# Reading the interface between a minibinder and a HAD family hydrolase

The target is a HAD family hydrolase from Acidithiobacillus, or possibly one domain of it.

Target sequence: MLTIFLDFDGVLHRESDFWHEFCRLPALEQTLERAGLDQLEIILSTTWRHRLPLAELLEPFSKKLKMRVEGVTPATPANTEYQRWEECHKWLNDNRRSGPWLAIDDTALEFPAGCANLFHVTGDNGISDGELVRLEETIARLTK

Starting minibinder: MLKGYSNEKILEALYELVQHNPRFRRSHLRFQSYMDKHYPGLILPVYIDEDGEVEKKENATEEDVEAFLDLLFENFDDEFVEHLREKVESL

In silico complex, binder last:
Amino acid sequence: MLTIFLDFDGVLHRESDFWHEFCRLPALEQTLERAGLDQLEIILSTTWRHRLPLAELLEPFSKKLKMRVEGVTPATPANTEYQRWEECHKWLNDNRRSGPWLAIDDTALEFPAGCANLFHVTGDNGISDGELVRLEETIARLTK
Amino acid sequence: MLKGYSNEKILEALYELVQHNPRFRRSHLRFQSYMDKHYPGLILPVYIDEDGEVEKKENATEEDVEAFLDLLFENFDDEFVEHLREKVESL
């Protein structure tokens, strides 16, 4: 079982495109399906979780992907150093997870430098096709 | 730009869309986060609070409203503007 912390802004769409959301979600879903959804649990790390309930966060997701979502990361205090990383770790600890995990995120400064668990998305319009190929390979390695 | 309509009517339409339409609510939340980061002193006339409730901020000044709407129309494309226009016309 691989735990995936999934960000939205900058991953599923361009961060600055406030109206055209989730353009990369279908491609990500196909990648996760090829990698093996049964081997994955998904935790939403998006800042949208602070204001929107889980059901609303999941509305754009396919039924298959929704079934793999186990919740959202907890909040940490404002100005927490490496805040996204701390939130992922808090979720893992609170849920007694000691297995492999990955954060799919575009905000590298929210993670310690060289963090091995960060799948750093750098595509201009969200996660790129090349990044999705590497993601599938990464998941295959971690779920062996 | 929605020429010919008062800022008050435009804001009422935006409030109604954000209040009742999940796509507008998600888009507004993302724009609100951008505005809070880059323009922290500006009072947003339509705001989603920590409980997820949509507020009309009556204490927003005319300058706040003008700046907010200018930035809104700068950051959203014609598809969004057309939806907003349709809502304004339906009020």

All structures here are computer models, and the effects on binding are predicted from those models, not measured.

## Helix 2 and the target's acidic side chains

The first candidate carries P22S, and it outperforms the starting design in silico. Pro22, in the binder's helix 2, only grazes the target's Glu56. Ser22 rests against that glutamate and also hydrogen bonds to the target's Glu59. A small hydroxyl group suits an acidic neighborhood, and replacing proline may also let the helix settle more comfortably. This candidate becomes the running best.

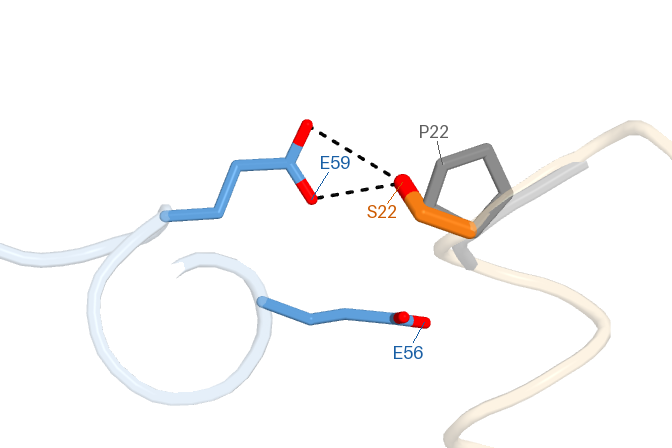
P22S beside the target's Glu56 and Glu59, with the old side chain in gray, the new one in orange and target residues in blue. Here and below, any dashes link polar atoms that lie close in one sampled model; only those that persist from model to model count as bonds in the text.

Next comes S27A, further along the same helix, and predicted binding is stronger. The binder's Ser27 hydrogen bonds to the backbone of the target's Phe18 and, through its own backbone, to Glu21. Ala27 gives up both bonds and keeps only the packing against the target's Trp19, while the binder's Arg30 loses its salt bridge to Glu21. Those losses do not explain a gain. Perhaps alanine's preference for helices, or a nonpolar methyl beside the tryptophan ring, is worth more than the bonds. S27A joins P22S in the running best.

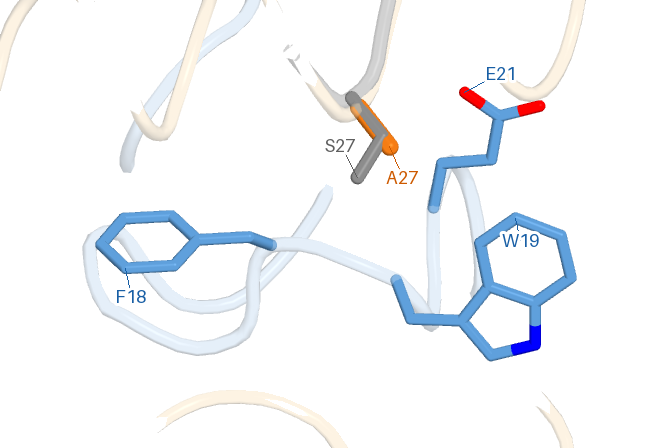
S27A with the target's Phe18, Trp19 and Glu21.

With R30I, I48D and E79I together, the modelled interface deteriorates sharply, and the binder can no longer be placed with confidence. In the running best, Arg30 forms a salt bridge with the target's Asp9, lies against His13, Phe18 and Trp48, and hydrogen bonds to the backbone of Arg14, Asp17 and Phe18. Isoleucine has neither the reach nor the polar tip for that job. The other mutations replace Ile48 in strand 1, which contacts the target's Arg51, and Glu79 in helix 4, which touches its Trp19. Losing Arg30 is the natural suspect, but this candidate cannot isolate it.

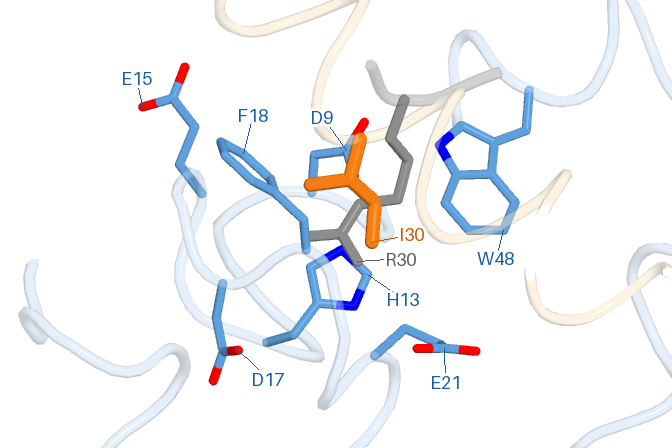
R30I among the target's Asp9, His13, Glu15, Asp17, Phe18, Glu21 and Trp48.

## The binder's loops and the flank facing Thr47

D51N is predicted to be harmless, with no clear gain. Position 51 lies in a binder loop, where neither aspartate nor asparagine makes lasting contact with the target. Its charge seems to matter little, and the running best keeps Asp51.

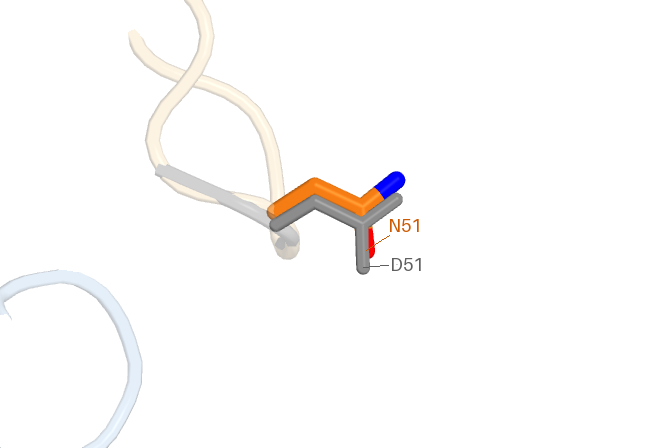
D51N, with no target residue near enough to draw.

A candidate combining K9E, S33N and L42F performs about as well as the running best in silico. Binder positions 9, in helix 1, and 42, in a loop, stay clear of the target before and after. In helix 2, Asn33 reaches a hydrogen bond with the target's Thr47 that the shorter serine does not make. Salt bridges also appear from the binder's Arg23 to the target's Glu21, and from its Lys37 to the target's Glu15. Extra polar contacts do not guarantee a better prediction, and the set is not kept.

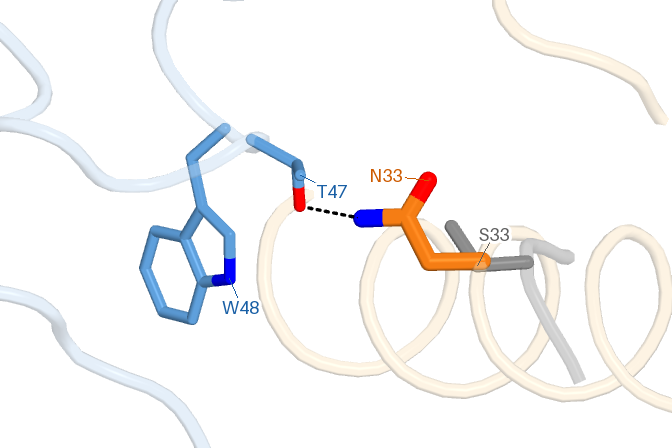
S33N next to the target's Thr47 and Trp48.

## Helix 2 against Phe18 and Trp19

The combination of R23L, F31E and G52D is predicted to be severely damaging, and the model finds no reliable binding position. The binder's Arg23 normally lies against the target's Trp19 and hydrogen bonds to its backbone, a bond that a leucine side chain cannot make. F31E puts a charge where an aromatic ring meets the target's Phe18. G52D adds a side chain in strand 2, where glycine only brushes the target's Arg51. Any of these could contribute.

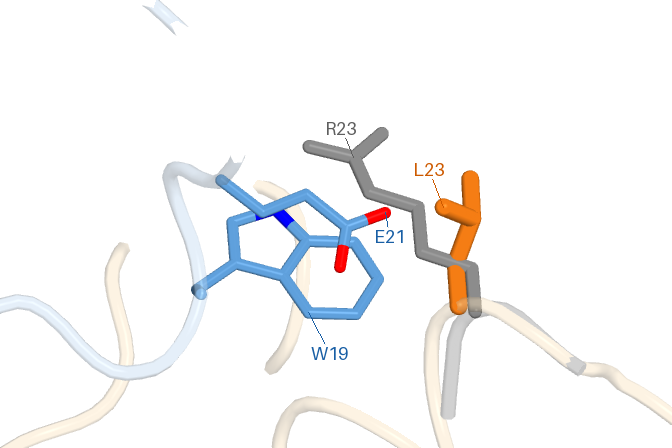
R23L near the target's Trp19 and Glu21, with the variant laid onto the earlier design's pose.

R23L returns alongside F24L and F31A, and predicted binding is far weaker, again without a trustworthy model of the complex. Besides losing Arg23, the binder gives up the ring of Phe24, which touches the target's Trp19, and that of Phe31, which touches its Phe18. All the replacements are nonpolar, so being hydrophobic is apparently not enough. Shape, size or the arginine's hydrogen bond may be what is missing.

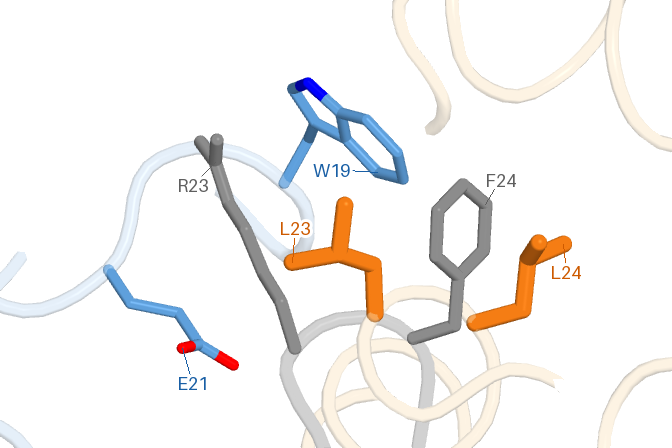
R23L and F24L with the target's Trp19 and Glu21.

The candidate with S22Y, R23M and F31I underperforms by a wide margin in silico and has no dependable pose. Tyrosine is much bulkier than the serine that bonds to the target's Glu59. Methionine has much of arginine's length but lacks its hydrogen-bonding tip, and isoleucine offers the target's Phe18 a branched surface in place of a flat ring. As in the two preceding candidates, binder positions 23 and 31 change together, so their effects cannot be separated here.

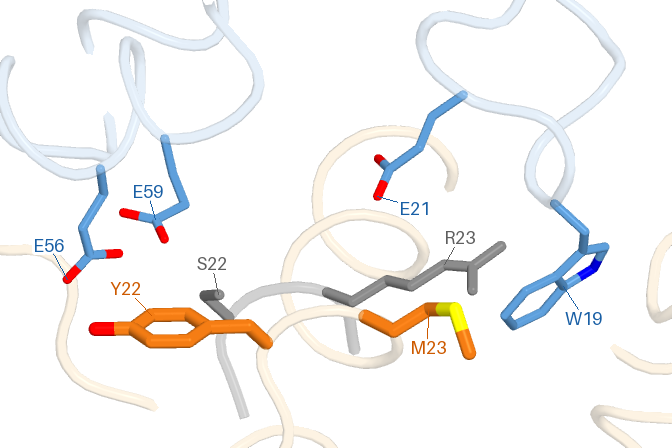
S22Y and R23M near the target's Trp19, Glu21, Glu56 and Glu59.

## Helices 3 and 4 and their neighbors

V65A is predicted to be tolerated, leaving the design about level with the running best. This position in the binder's helix 3 has no persistent contact with the target as either valine or alanine, so trimming it removes nothing from the interface. Val65 stays.

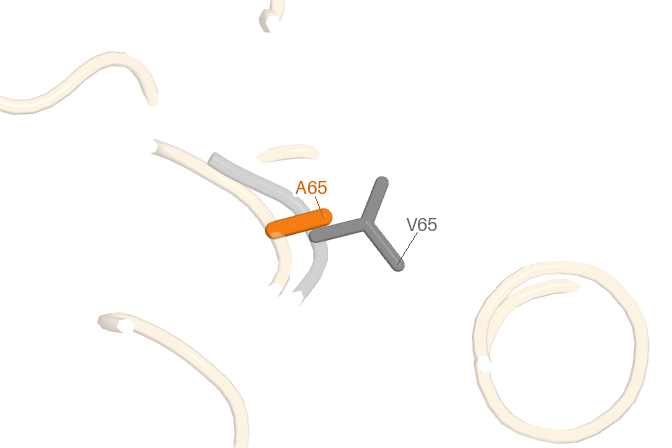
V65A, with no target residue within drawing range.

When I48M, E79L and F80M are introduced together, the modelled interface deteriorates badly and the binder's placement becomes uncertain. The binder's Ile48 leans on the target's Arg51 and bonds to it through its backbone. Methionine could in principle keep that bond, but it is more flexible and less suited to a strand. In helix 4, Glu79 and Phe80 both touch the target's Trp19, and their replacements remove a carboxylate and an aromatic ring. Two parts of the interface change at once, so the cause remains open.

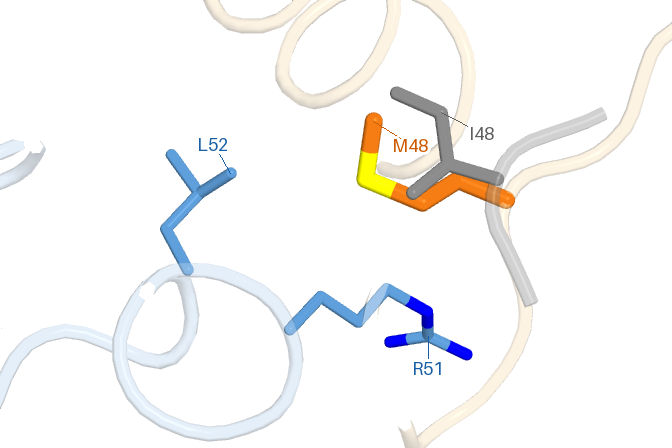
I48M beside the target's Arg51 and Leu52.

On its own, F76E is predicted to be very harmful. Phe76, in the binder loop between helices 3 and 4, packs against both Phe18 and Trp19 of the target. Glu76 still touches Phe18 but loses Trp19. Other binder residues pick up contacts: Asp77 and Glu79 with the target's Trp19, and Arg23 with its Glu21. These do not compensate, probably because a carboxylate is a poor substitute for a ring nestled against two aromatic side chains.

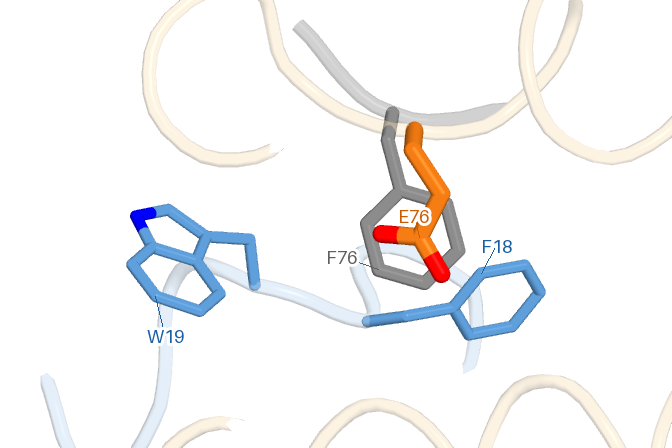
F76E with the target's Phe18 and Trp19.

One residue earlier, N75W makes predicted binding much weaker, and the model cannot settle on how the proteins meet. Asn75, in the binder's helix 3, sits against the target's Phe18. Another aromatic ring might seem a good partner, but tryptophan is far larger than asparagine and likely does not fit.

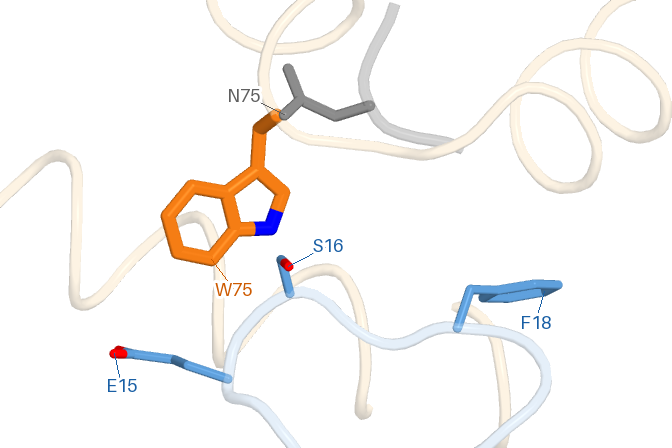
N75W near the target's Glu15, Ser16 and Phe18.

## Helix 2 beside Glu21 and Glu59

R26A is predicted to be highly damaging, leaving no convincing bound arrangement. The binder's Arg26 forms salt bridges with the target's Glu21 and Glu59 while lying against Trp48. Alanine removes both the charge and the long side chain that delivers it. Because this is a single mutation, it is good evidence that the modelled interface depends on Arg26.

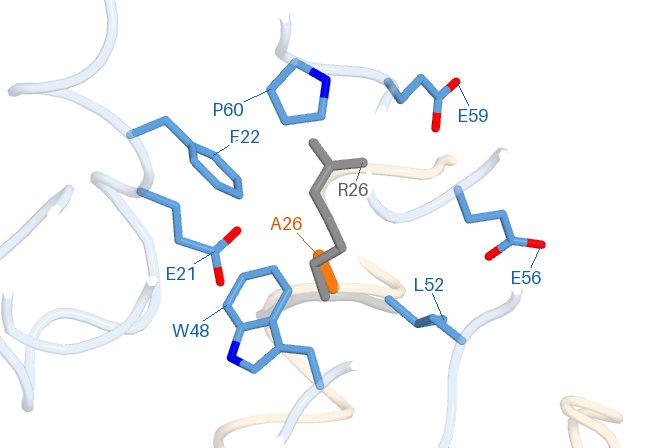
R26A with nearby target residues, including Glu21, Phe22, Trp48 and Glu59.

S22K underperforms the running best in silico. Lys22 replaces the serine's hydrogen bond to the target's Glu59 with packing and a salt bridge, which looks like a good trade. However, the binder's Arg25 loses contact with the target's Leu52, and its Leu29 loses contact with Trp48. The longer side chain may nudge helix 2 out of place. That would fit the earlier results here, which point toward a small polar residue. Ser22 is retained.

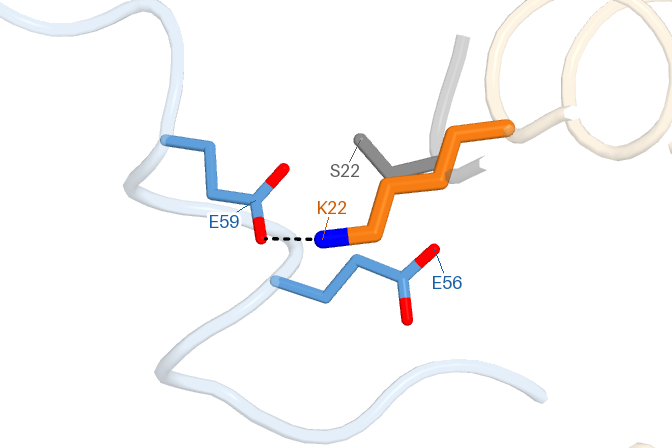
S22K facing the target's Glu56 and Glu59.

With R23F alone, the modelled interface deteriorates drastically and no pose is well supported. Phenylalanine could in principle pack on the target's Trp19, but it cannot reproduce the bond from the binder's Arg23 to that residue's backbone. It also removes a positive charge near the target's Glu21. Along with the leucine and methionine candidates, this suggests that position 23 needs arginine's polar end as well as its packing surface.

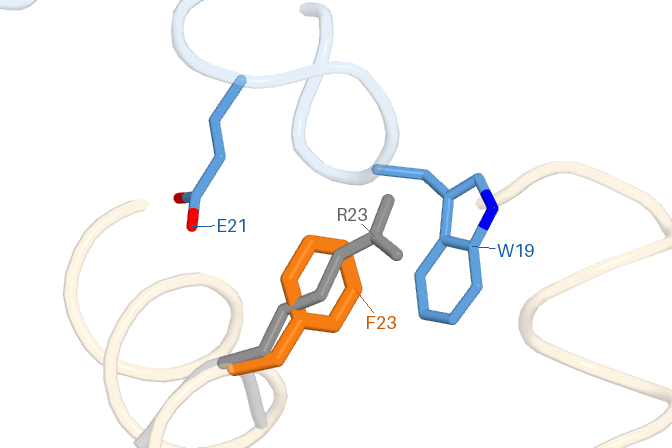
R23F beside the target's Trp19 and Glu21.

## The binder's loops and the surfaces facing Phe18 and Leu52

Y39S leaves predicted binding essentially unchanged. Neither tyrosine nor serine at this binder loop position holds a contact with the target, so the ring appears dispensable for the interface. The running best keeps Tyr39.

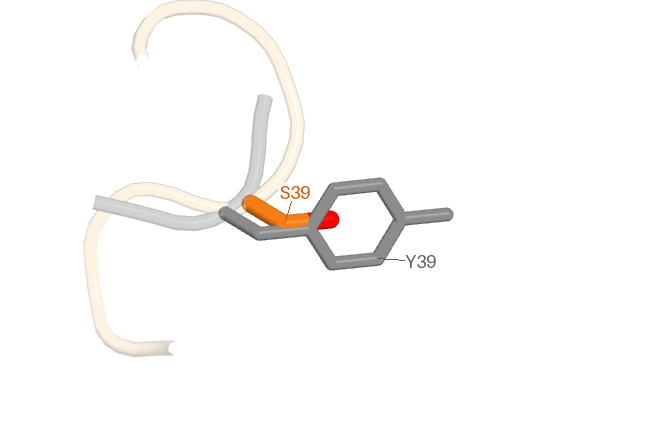
Y39S, with no target residue close enough to show.

The set of M1R, S33N and N75S is predicted to be advantageous. The binder's first residue stays off the target as either methionine or arginine. Asn33 again bonds to the target's Thr47, and Ser75 keeps the contact with its Phe18 using a smaller side chain. The binder's Arg23 also gains packing and a salt bridge with the target's Glu21, and its Tyr47 gains a hydrogen bond to the target's Arg51.

No one mutation can take the credit. The Asn33 bond and the Arg23 salt bridge have both appeared before without a net gain. A preference for small residues at position 75 would agree with the tryptophan result, but serine is never tested alone. All three mutations enter the running best.

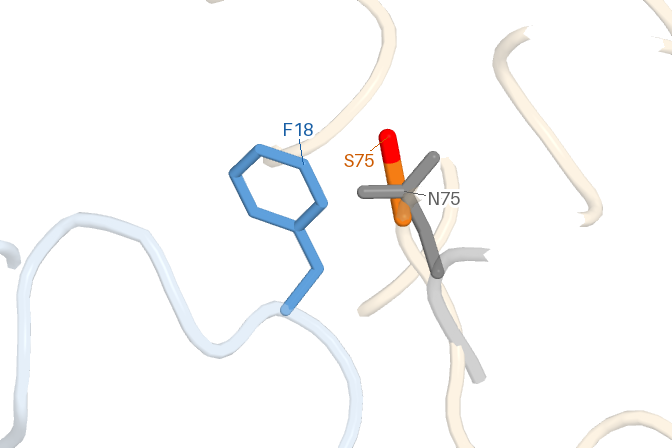
N75S against the target's Phe18.

R25L follows, and predicted binding is weaker. In helix 2, the binder's Arg25 lies against the target's Leu52 and forms a salt bridge with Glu56. The shorter, uncharged leucine only skims both. The bond from the binder's Tyr47 to the target's Arg51 also disappears, and added packing between the binder's Asp77 and the target's His20 does not make up the difference. Arginine probably suits this spot because it serves a nonpolar neighbor and an acidic one together, and it stays.

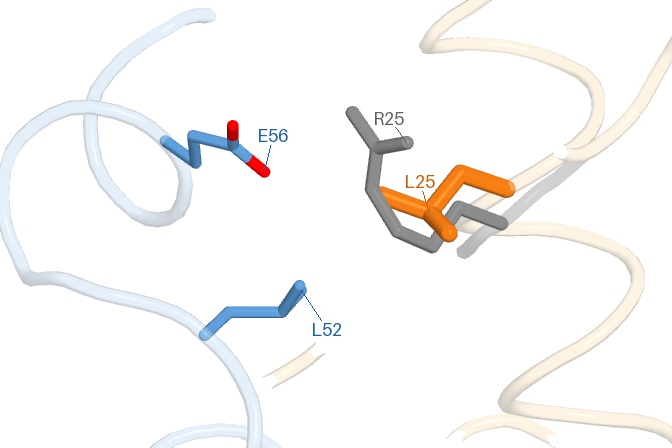
R25L with the target's Leu52 and Glu56.

## The complete interface

The best design overall carries M1R, P22S, S27A, S33N and N75S. It far outperforms the starting minibinder in silico, and its interface is modelled with confidence.

Final minibinder: RLKGYSNEKILEALYELVQHNSRFRRAHLRFQNYMDKHYPGLILPVYIDEDGEVEKKENATEEDVEAFLDLLFESFDDEFVEHLREKVESL

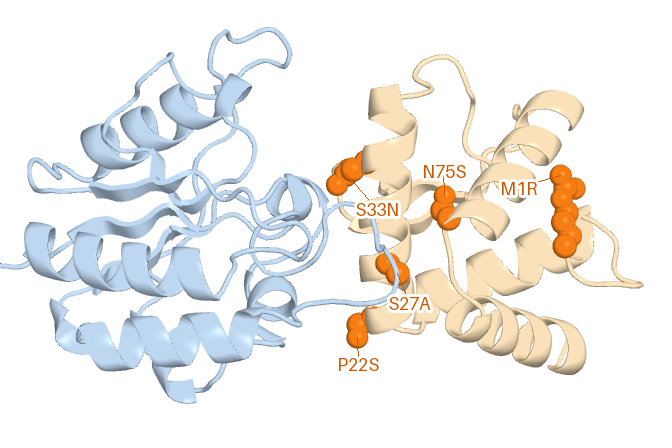
The whole final complex, with the target in pale blue, the binder in pale orange and the side chains that differ from the start as orange spheres.

The predictions favor a binder whose helix 2 presents long, positively charged side chains to the target's acidic residues. Arg23 and Arg26 are the clearest requirements, with Arg25 also contributing. Each combines packing with a salt bridge, to the target's Glu21, Glu56 or Glu59. The binder's Arg30, which reaches the target's Asp9 and the loop around Phe18, looks central too, though it is never changed alone.

Around the target's Phe18 and Trp19, the models favor aromatic packing. The evidence is strongest for the binder's Phe76, while Phe24, Phe31 and Phe80 are supported by their contacts and by combined mutations. The same caution applies to the binder's Ile48 against the target's Arg51.

Between these large residues, the predictions prefer small ones: serine at binder position 22, alanine at 27, and serine or asparagine at 75. Asparagine at 33 offers a hydrogen bond of uncertain value. The changes to avoid are nonpolar replacements for the interface arginines, an acidic side chain at 76, and added bulk at 22 or 75, even when a new salt bridge or aromatic contact seems within reach.